Our starting design is a 63-residue minibinder that lays its fourth strand alongside a strand of its target, biotin--[acetyl-CoA-carboxylase] ligase from Flavobacteriales, or possibly one domain of it. Every structure here is a computed model, and every binding outcome is a prediction rather than a measurement.

Here is the target: MKSQIVGYQIIKLLTVDSTNNYVAKLVNKSKVSFGTVIMADFQTKGKGQRDNLWHSDNGKNLLFSIYFDSSFLTTNTIFYLSKIIAISLRNFIFNISGKNVKIKWPNDIIINHQKIAGILIENQLKNNNIYSSIIGIGLNVNQINFIKNLSATSLRVLTHREYDLKSLLEIFINVFNSNLSTLKEKNFNYIDNQYHQHLLNFNKWALYKENNSVFKAKLSSVNEQGFLDLVLENGKTKSYDLQQINQLI

And here is the starting binder: MKLRIEAGKYQIDLDLENGNLTGTLREFREEKGKKIEIVEITLKDQPNPADAIRKSFEVLAML

Modelled complex:
Amino acid sequence: MKSQIVGYQIIKLLTVDSTNNYVAKLVNKSKVSFGTVIMADFQTKGKGQRDNLWHSDNGKNLLFSIYFDSSFLTTNTIFYLSKIIAISLRNFIFNISGKNVKIKWPNDIIINHQKIAGILIENQLKNNNIYSSIIGIGLNVNQINFIKNLSATSLRVLTHREYDLKSLLEIFINVFNSNLSTLKEKNFNYIDNQYHQHLLNFNKWALYKENNSVFKAKLSSVNEQGFLDLVLENGKTKSYDLQQINQLI
Amino acid sequence: MKLRIEAGKYQIDLDLENGNLTGTLREFREEKGKKIEIVEITLKDQPNPADAIRKSFEVLAML
Repeated sequence: MKSQIVGYQIIKLLTVDSTNNYVAKLVNKSKVSFGTVIMADFQTKGKGQRDNLWHSDNGKNLLFSIYFDSSFLTTNTIFYLSKIIAISLRNFIFNISGKNVKIKWPNDIIINHQKIAGILIENQLKNNNIYSSIIGIGLNVNQINFIKNLSATSLRVLTHREYDLKSLLEIFINVFNSNLSTLKEKNFNYIDNQYHQHLLNFNKWALYKENNSVFKAKLSSVNEQGFLDLVLENGKTKSYDLQQINQLI
Repeated sequence: MKLRIEAGKYQIDLDLENGNLTGTLREFREEKGKKIEIVEITLKDQPNPADAIRKSFEVLAML
């Protein structure tokens, strides 16, 4: 099984529309190799999940994308890339902050019900097979003032220290690289155990919103396809795609 | 072996050791009499130095 190393090339930019879009432009021009990392001080059109925007003050936060060879995964297993990224981020943030860091399905990292990081993975197919992934990550680092009605925090808020963004990126890359063999060996049971261990509200009742209806359910798992498996109040189990529901905090 | 090149808006610092290339390529823009770094490309342990340099310049040319 071929080993992939991320971070052999790191490109730092002042401003882009989004780091994911910039990677996509390089890919279309055939000017980027797998494992390249692109970071920016500011994104004019930062993207979040479900067409939400990612808001970050200039130069305060770690905003980056990884061009990743995910072709060893299938459309049925590609969510394990999301799980490994979430585990890697959770562990990285825990090692810095010492806080109780949780994964919030599908793409958020949470401390005390406040978002500290977000993940956006955009997959590319060739001949209906997974070919590559653009892994976008936003991590709140030095920002202390957030937009009203956003429940967000940062490393600086939590630890009372400022951090060098490039140095943090390099440490995260090492954490991610150390986890890549587990993903490439398809040790999915281990990944699921680690992911669920740190999953917000795992095996607990919580509130969810489907369309305009709020309901209570117990989170039983995030399955291999990335669907949220919920036990409803009537005892039945139902699986939900990220487009179908929101987990209320 | 270390190499430093300053050429107009570019600054290139390369270190070739044991067949691996490490270094940085920087592009600056002059604004209001100040040089501002607009791109920094960091290369780590590149086993194919020629390819790594070529791709780095292709990235700079896109900007």

Binder residues I38, E40, T42 and K44 make backbone hydrogen bonds to target L14, K12, I10 and Y8, respectively. Between them, binder V39, I41 and L43 rest against target L13, I11 and Q9. Binder E40 and T42 also reach K166 on a target helix, while binder K44 pairs with target E170. The binder's own helix and tail cover a patch that includes target I11, Y22, L26 and K31. Each candidate is made from the running best and compared with it.

With I41->W + E58->Y, the predicted affinity of the binder for the target falls. On the strand, tryptophan keeps target I11 but loses Q9. On the helix, tyrosine gives up the glutamate's packing and salt bridge with target K31. Hydrogen bonds from binder Q46, K55 and S56 disappear too. Either replacement could be responsible, and we keep the starting design.

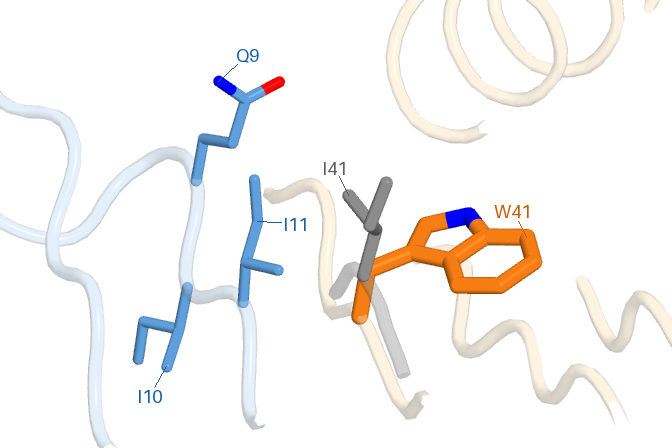
I41->W is shown beside target Q9, I10 and I11, with the old side chain gray, the new one orange and the target's residues blue. In every panel, a dashed line is a polar contact in that particular model; the text follows the consensus of the predictions, so the two can differ.

The computed binding call for G23->A + M62->Q is a large gain. Position 23, on the third strand, has no lasting target contact before or after. The helix methionine lies against target L26, K29 and K31, whereas glutamine keeps only K31. Binder V59 picks up target Q9 and binder L63 picks up target I11, while some other contacts lapse. Alanine may steady the sheet, and glutamine may suit a lysine-rich edge, but we cannot separate their effects. Both go forward in the new running best.

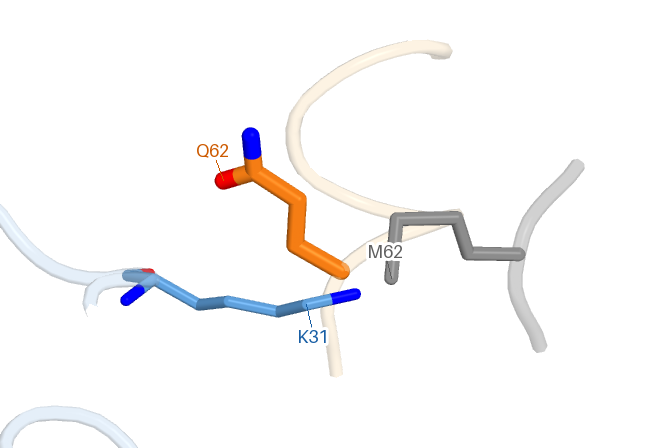
M62->Q is shown near target K31, with the old binder laid onto the new pose.

In the I36->M + I41->F variant, the modelled interaction is greatly weakened. Beforehand, binder I36 just grazes target L14, and binder I41 sits on target I11. The candidate cannot be placed reliably, so there are no new contacts to read. A ring at 41 may crowd the paired strands, though the methionine could also contribute.

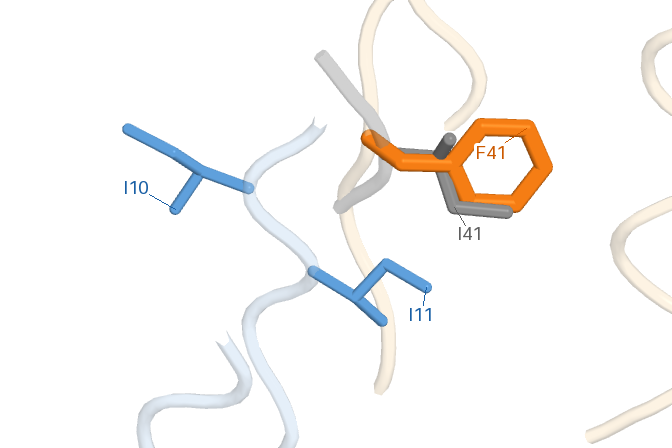
I41->F appears with target I10 and I11.

With I38->L, predicted affinity stays about where it was. Isoleucine nestles against target L14, while leucine only brushes K12, L13 and L14. This end of the binder strand apparently tolerates looser packing from a similar side chain. The running best keeps I38.

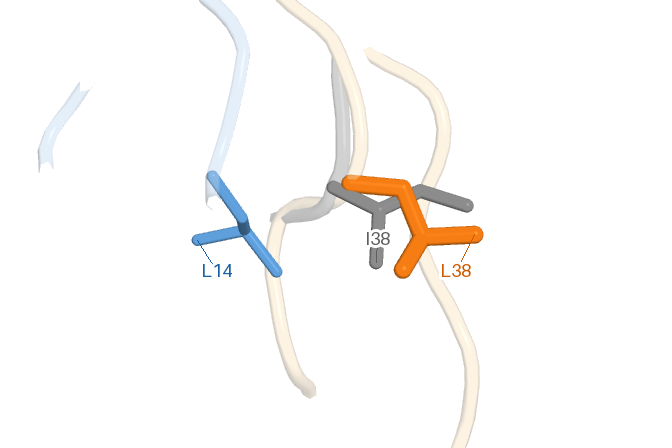
I38->L is drawn next to target L14.

The predicted binding call for T42->L + V59->M is a loss. Leucine preserves the backbone bond to target I10 but has no hydroxyl to offer target K166. On the helix, methionine covers target Q9 and I11, as valine does. Binder R26 also ends up near the like charge of target K166, so a poorer polar environment for that lysine is one plausible cause.

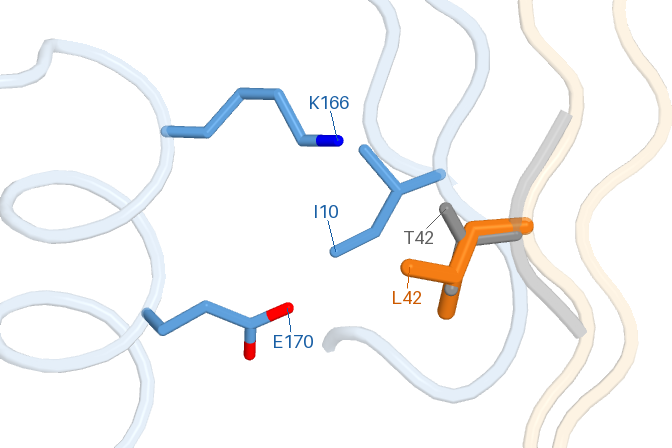
T42->L is shown with target I10, K166 and E170.

In the E40->R variant, the computed interaction is far weaker. The glutamate, midway along the strand, lies against target K12 and forms a salt bridge with target K166. With arginine, no dependable arrangement of the complex emerges. The likely reason is repulsion, since a positive side chain now faces those lysines.

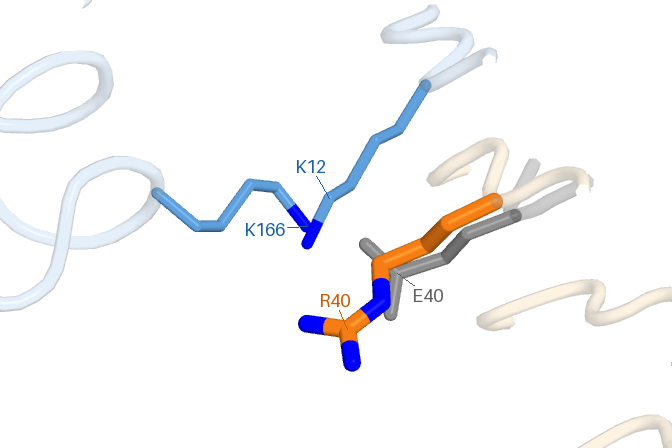
E40->R is shown near target K12 and K166, with the variant laid onto the earlier design's pose.

With E40->G + L63->K, expected affinity falls sharply. Glycine holds the backbone bond to target K12 but loses the side-chain packing there, along with the bridge to target K166. At the binder's tail, lysine leaves target I11 and only skims L13 and Y22. A more flexible strand and lost side-chain contacts at either site could all matter.

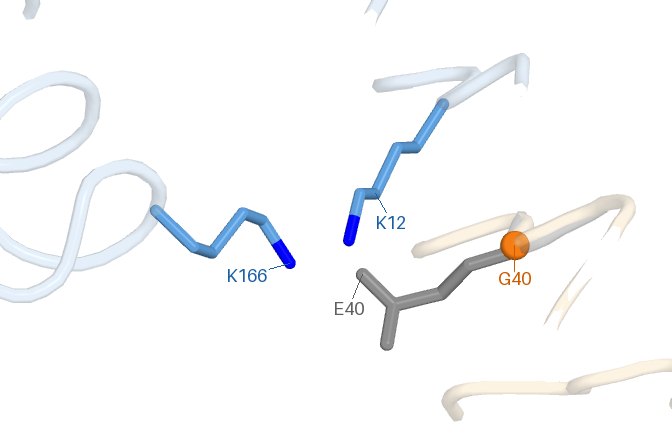
E40->G appears beside target K12 and K166.

The modelled binding call for E40->I + V59->Y is a large loss. The candidate's placement is too uncertain to give us contacts. From chemistry, isoleucine cannot replace the glutamate's polar link to target K166, and tyrosine may be too bulky where valine meets target Q9 and I11.

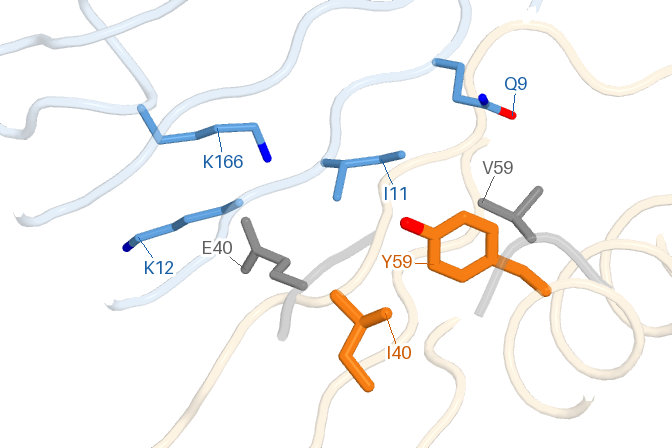
E40->I + V59->Y is shown with target Q9, I11, K12 and K166, the variant laid onto the earlier design's pose.

In the L3->K variant, the predicted interaction is strengthened. This position lies on the binder's first strand, and neither side chain makes a lasting contact with the target, so the contacts do not explain the gain. K3 joins A23 and Q62 in the running best.

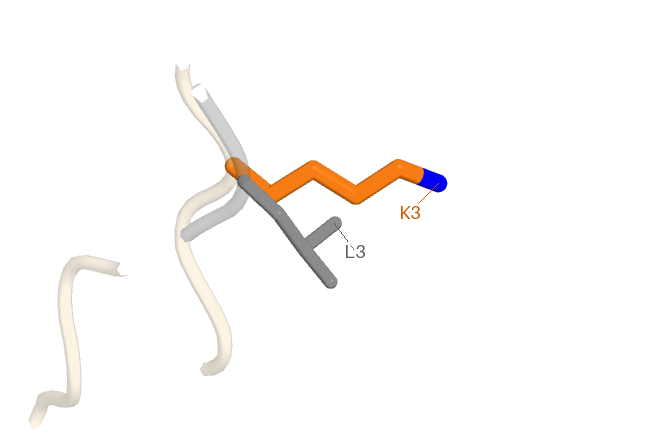
L3->K is shown with no target residue close enough to draw.

With I38->W + I41->V, computed affinity falls. The isoleucines fit against target L14 and I11, respectively. Tryptophan, for all its size, makes only glancing contact with target K12, L13 and L14, and the shorter valine scarcely reaches target I10 and I11. Looser packing along the strand is a reasonable inference, though we cannot assign it to one replacement.

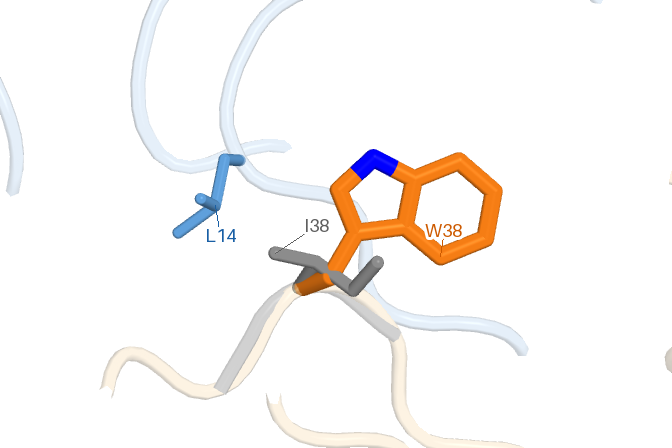
I38->W is drawn beside target L14.

The predicted binding call for I36->Y + L43->Y is a heavy loss. Yet binder Y36 now settles on target L14, which isoleucine only grazes, and binder Y43 adds target Y8 to the leucine's contact with Q9. The contacts do not account for this result, and they remind us that touching more of the target need not improve a design.

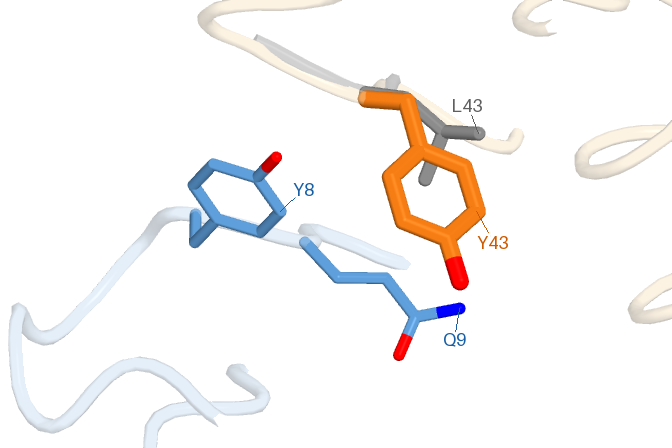
L43->Y appears with target Y8 and Q9.

In the V59->I variant, the modelled interaction is essentially preserved. The slightly larger helix residue stays on target I11 and lets go of target Q9. That suggests the hydrophobic contact is the more useful one here. We keep valine.

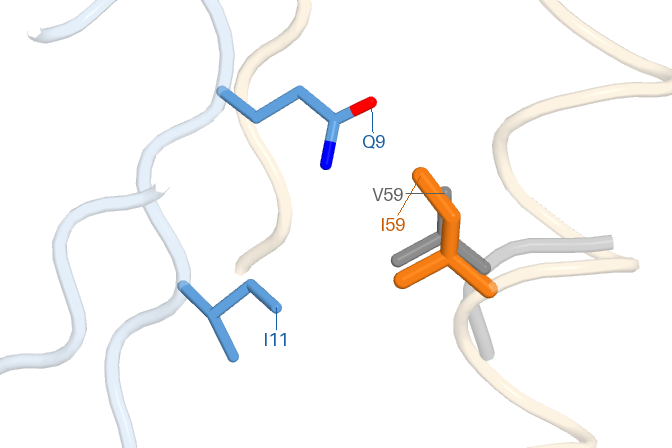
V59->I is shown with target Q9 and I11.

With E40->Q, predicted affinity stays roughly level. Glutamine retains the backbone bond to target K12, loses the packing there, and trades the salt bridge with target K166 for a hydrogen bond. So a negative charge seems dispensable, provided the side chain can still accept a hydrogen bond from that lysine. The running best retains E40.

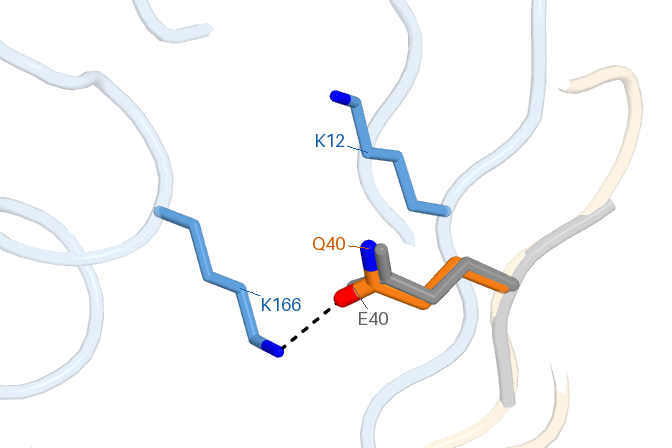
E40->Q is drawn near target K12 and K166.

The computed binding call for E37->D + L43->F is a large loss. The glutamate lightly touches target K12 and L14, and aspartate only L14. Phenylalanine extends from target Q9 to Y8, as tyrosine does. Meanwhile, binder I38 loses its packing with target L14, and binder E40 its packing with target K12. A ring at 43 may disturb how the strand sits, but aspartate is also a poor strand former.

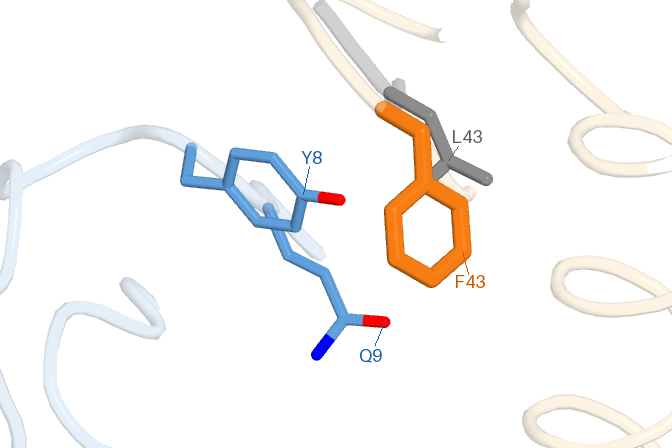
L43->F is shown beside target Y8 and Q9.

In the I38->L variant, now made with K3 in place, the predicted interaction is again about the same. Leucine once more exchanges close packing on target L14 for light contact with K12, L13 and L14, and the running best is unchanged.

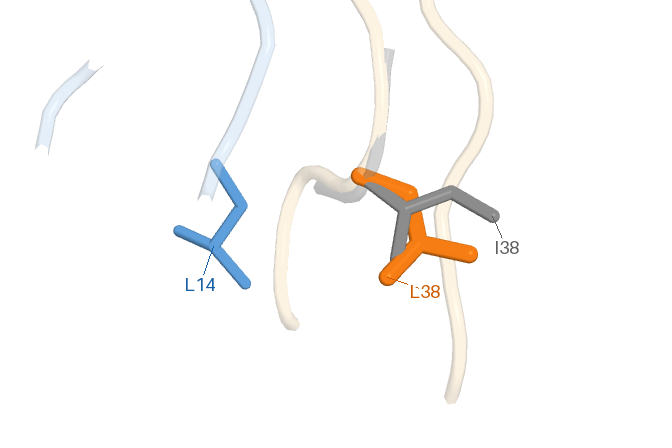
I38->L appears with target L14.

The best design overall therefore carries L3->K + G23->A + M62->Q. It is predicted to bind far better than the starting design, and its interface is modelled with confidence.

Here is its sequence: MKKRIEAGKYQIDLDLENGNLTATLREFREEKGKKIEIVEITLKDQPNPADAIRKSFEVLAQL

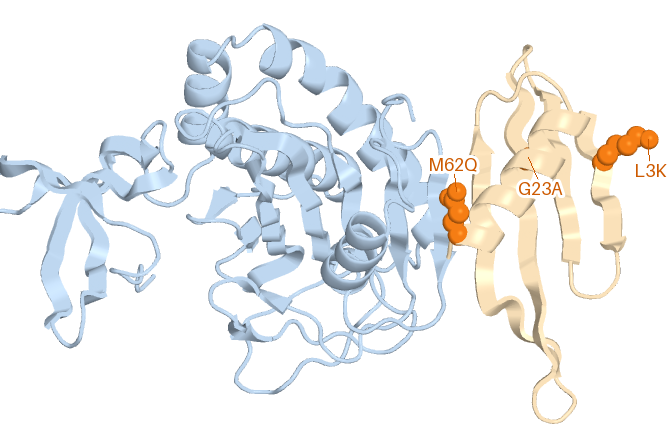
The whole final complex is shown with the target pale blue, the binder pale orange and the side chains that differ from the start as orange spheres.

So what does this target want from a binder? The predictions favor a strand paired with its own, with backbone bonds from binder positions 40, 42 and 44 to target K12, I10 and Y8. Aliphatic side chains at binder 38, 39, 41 and 43 cover target L14, L13, I11 and Q9, and leucine serves about as well as isoleucine at 38. For target K166, they favor glutamate or glutamine at binder 40, with T42 alongside, while binder K44 pairs with target E170.

On the binder's helix and tail, the favored pattern is valine or isoleucine at 59 and leucine at 63 over target I11, with glutamine at 62 beside target K31. That glutamine is supported only together with binder A23, which, like the helpful K3, makes no steady contact with the target.

The clearest thing to avoid is arginine at binder 40. The predictions also lean against aromatic rings at 41 and 43, and against stripping the polar groups from 40 or 42, although those warnings all come from paired replacements.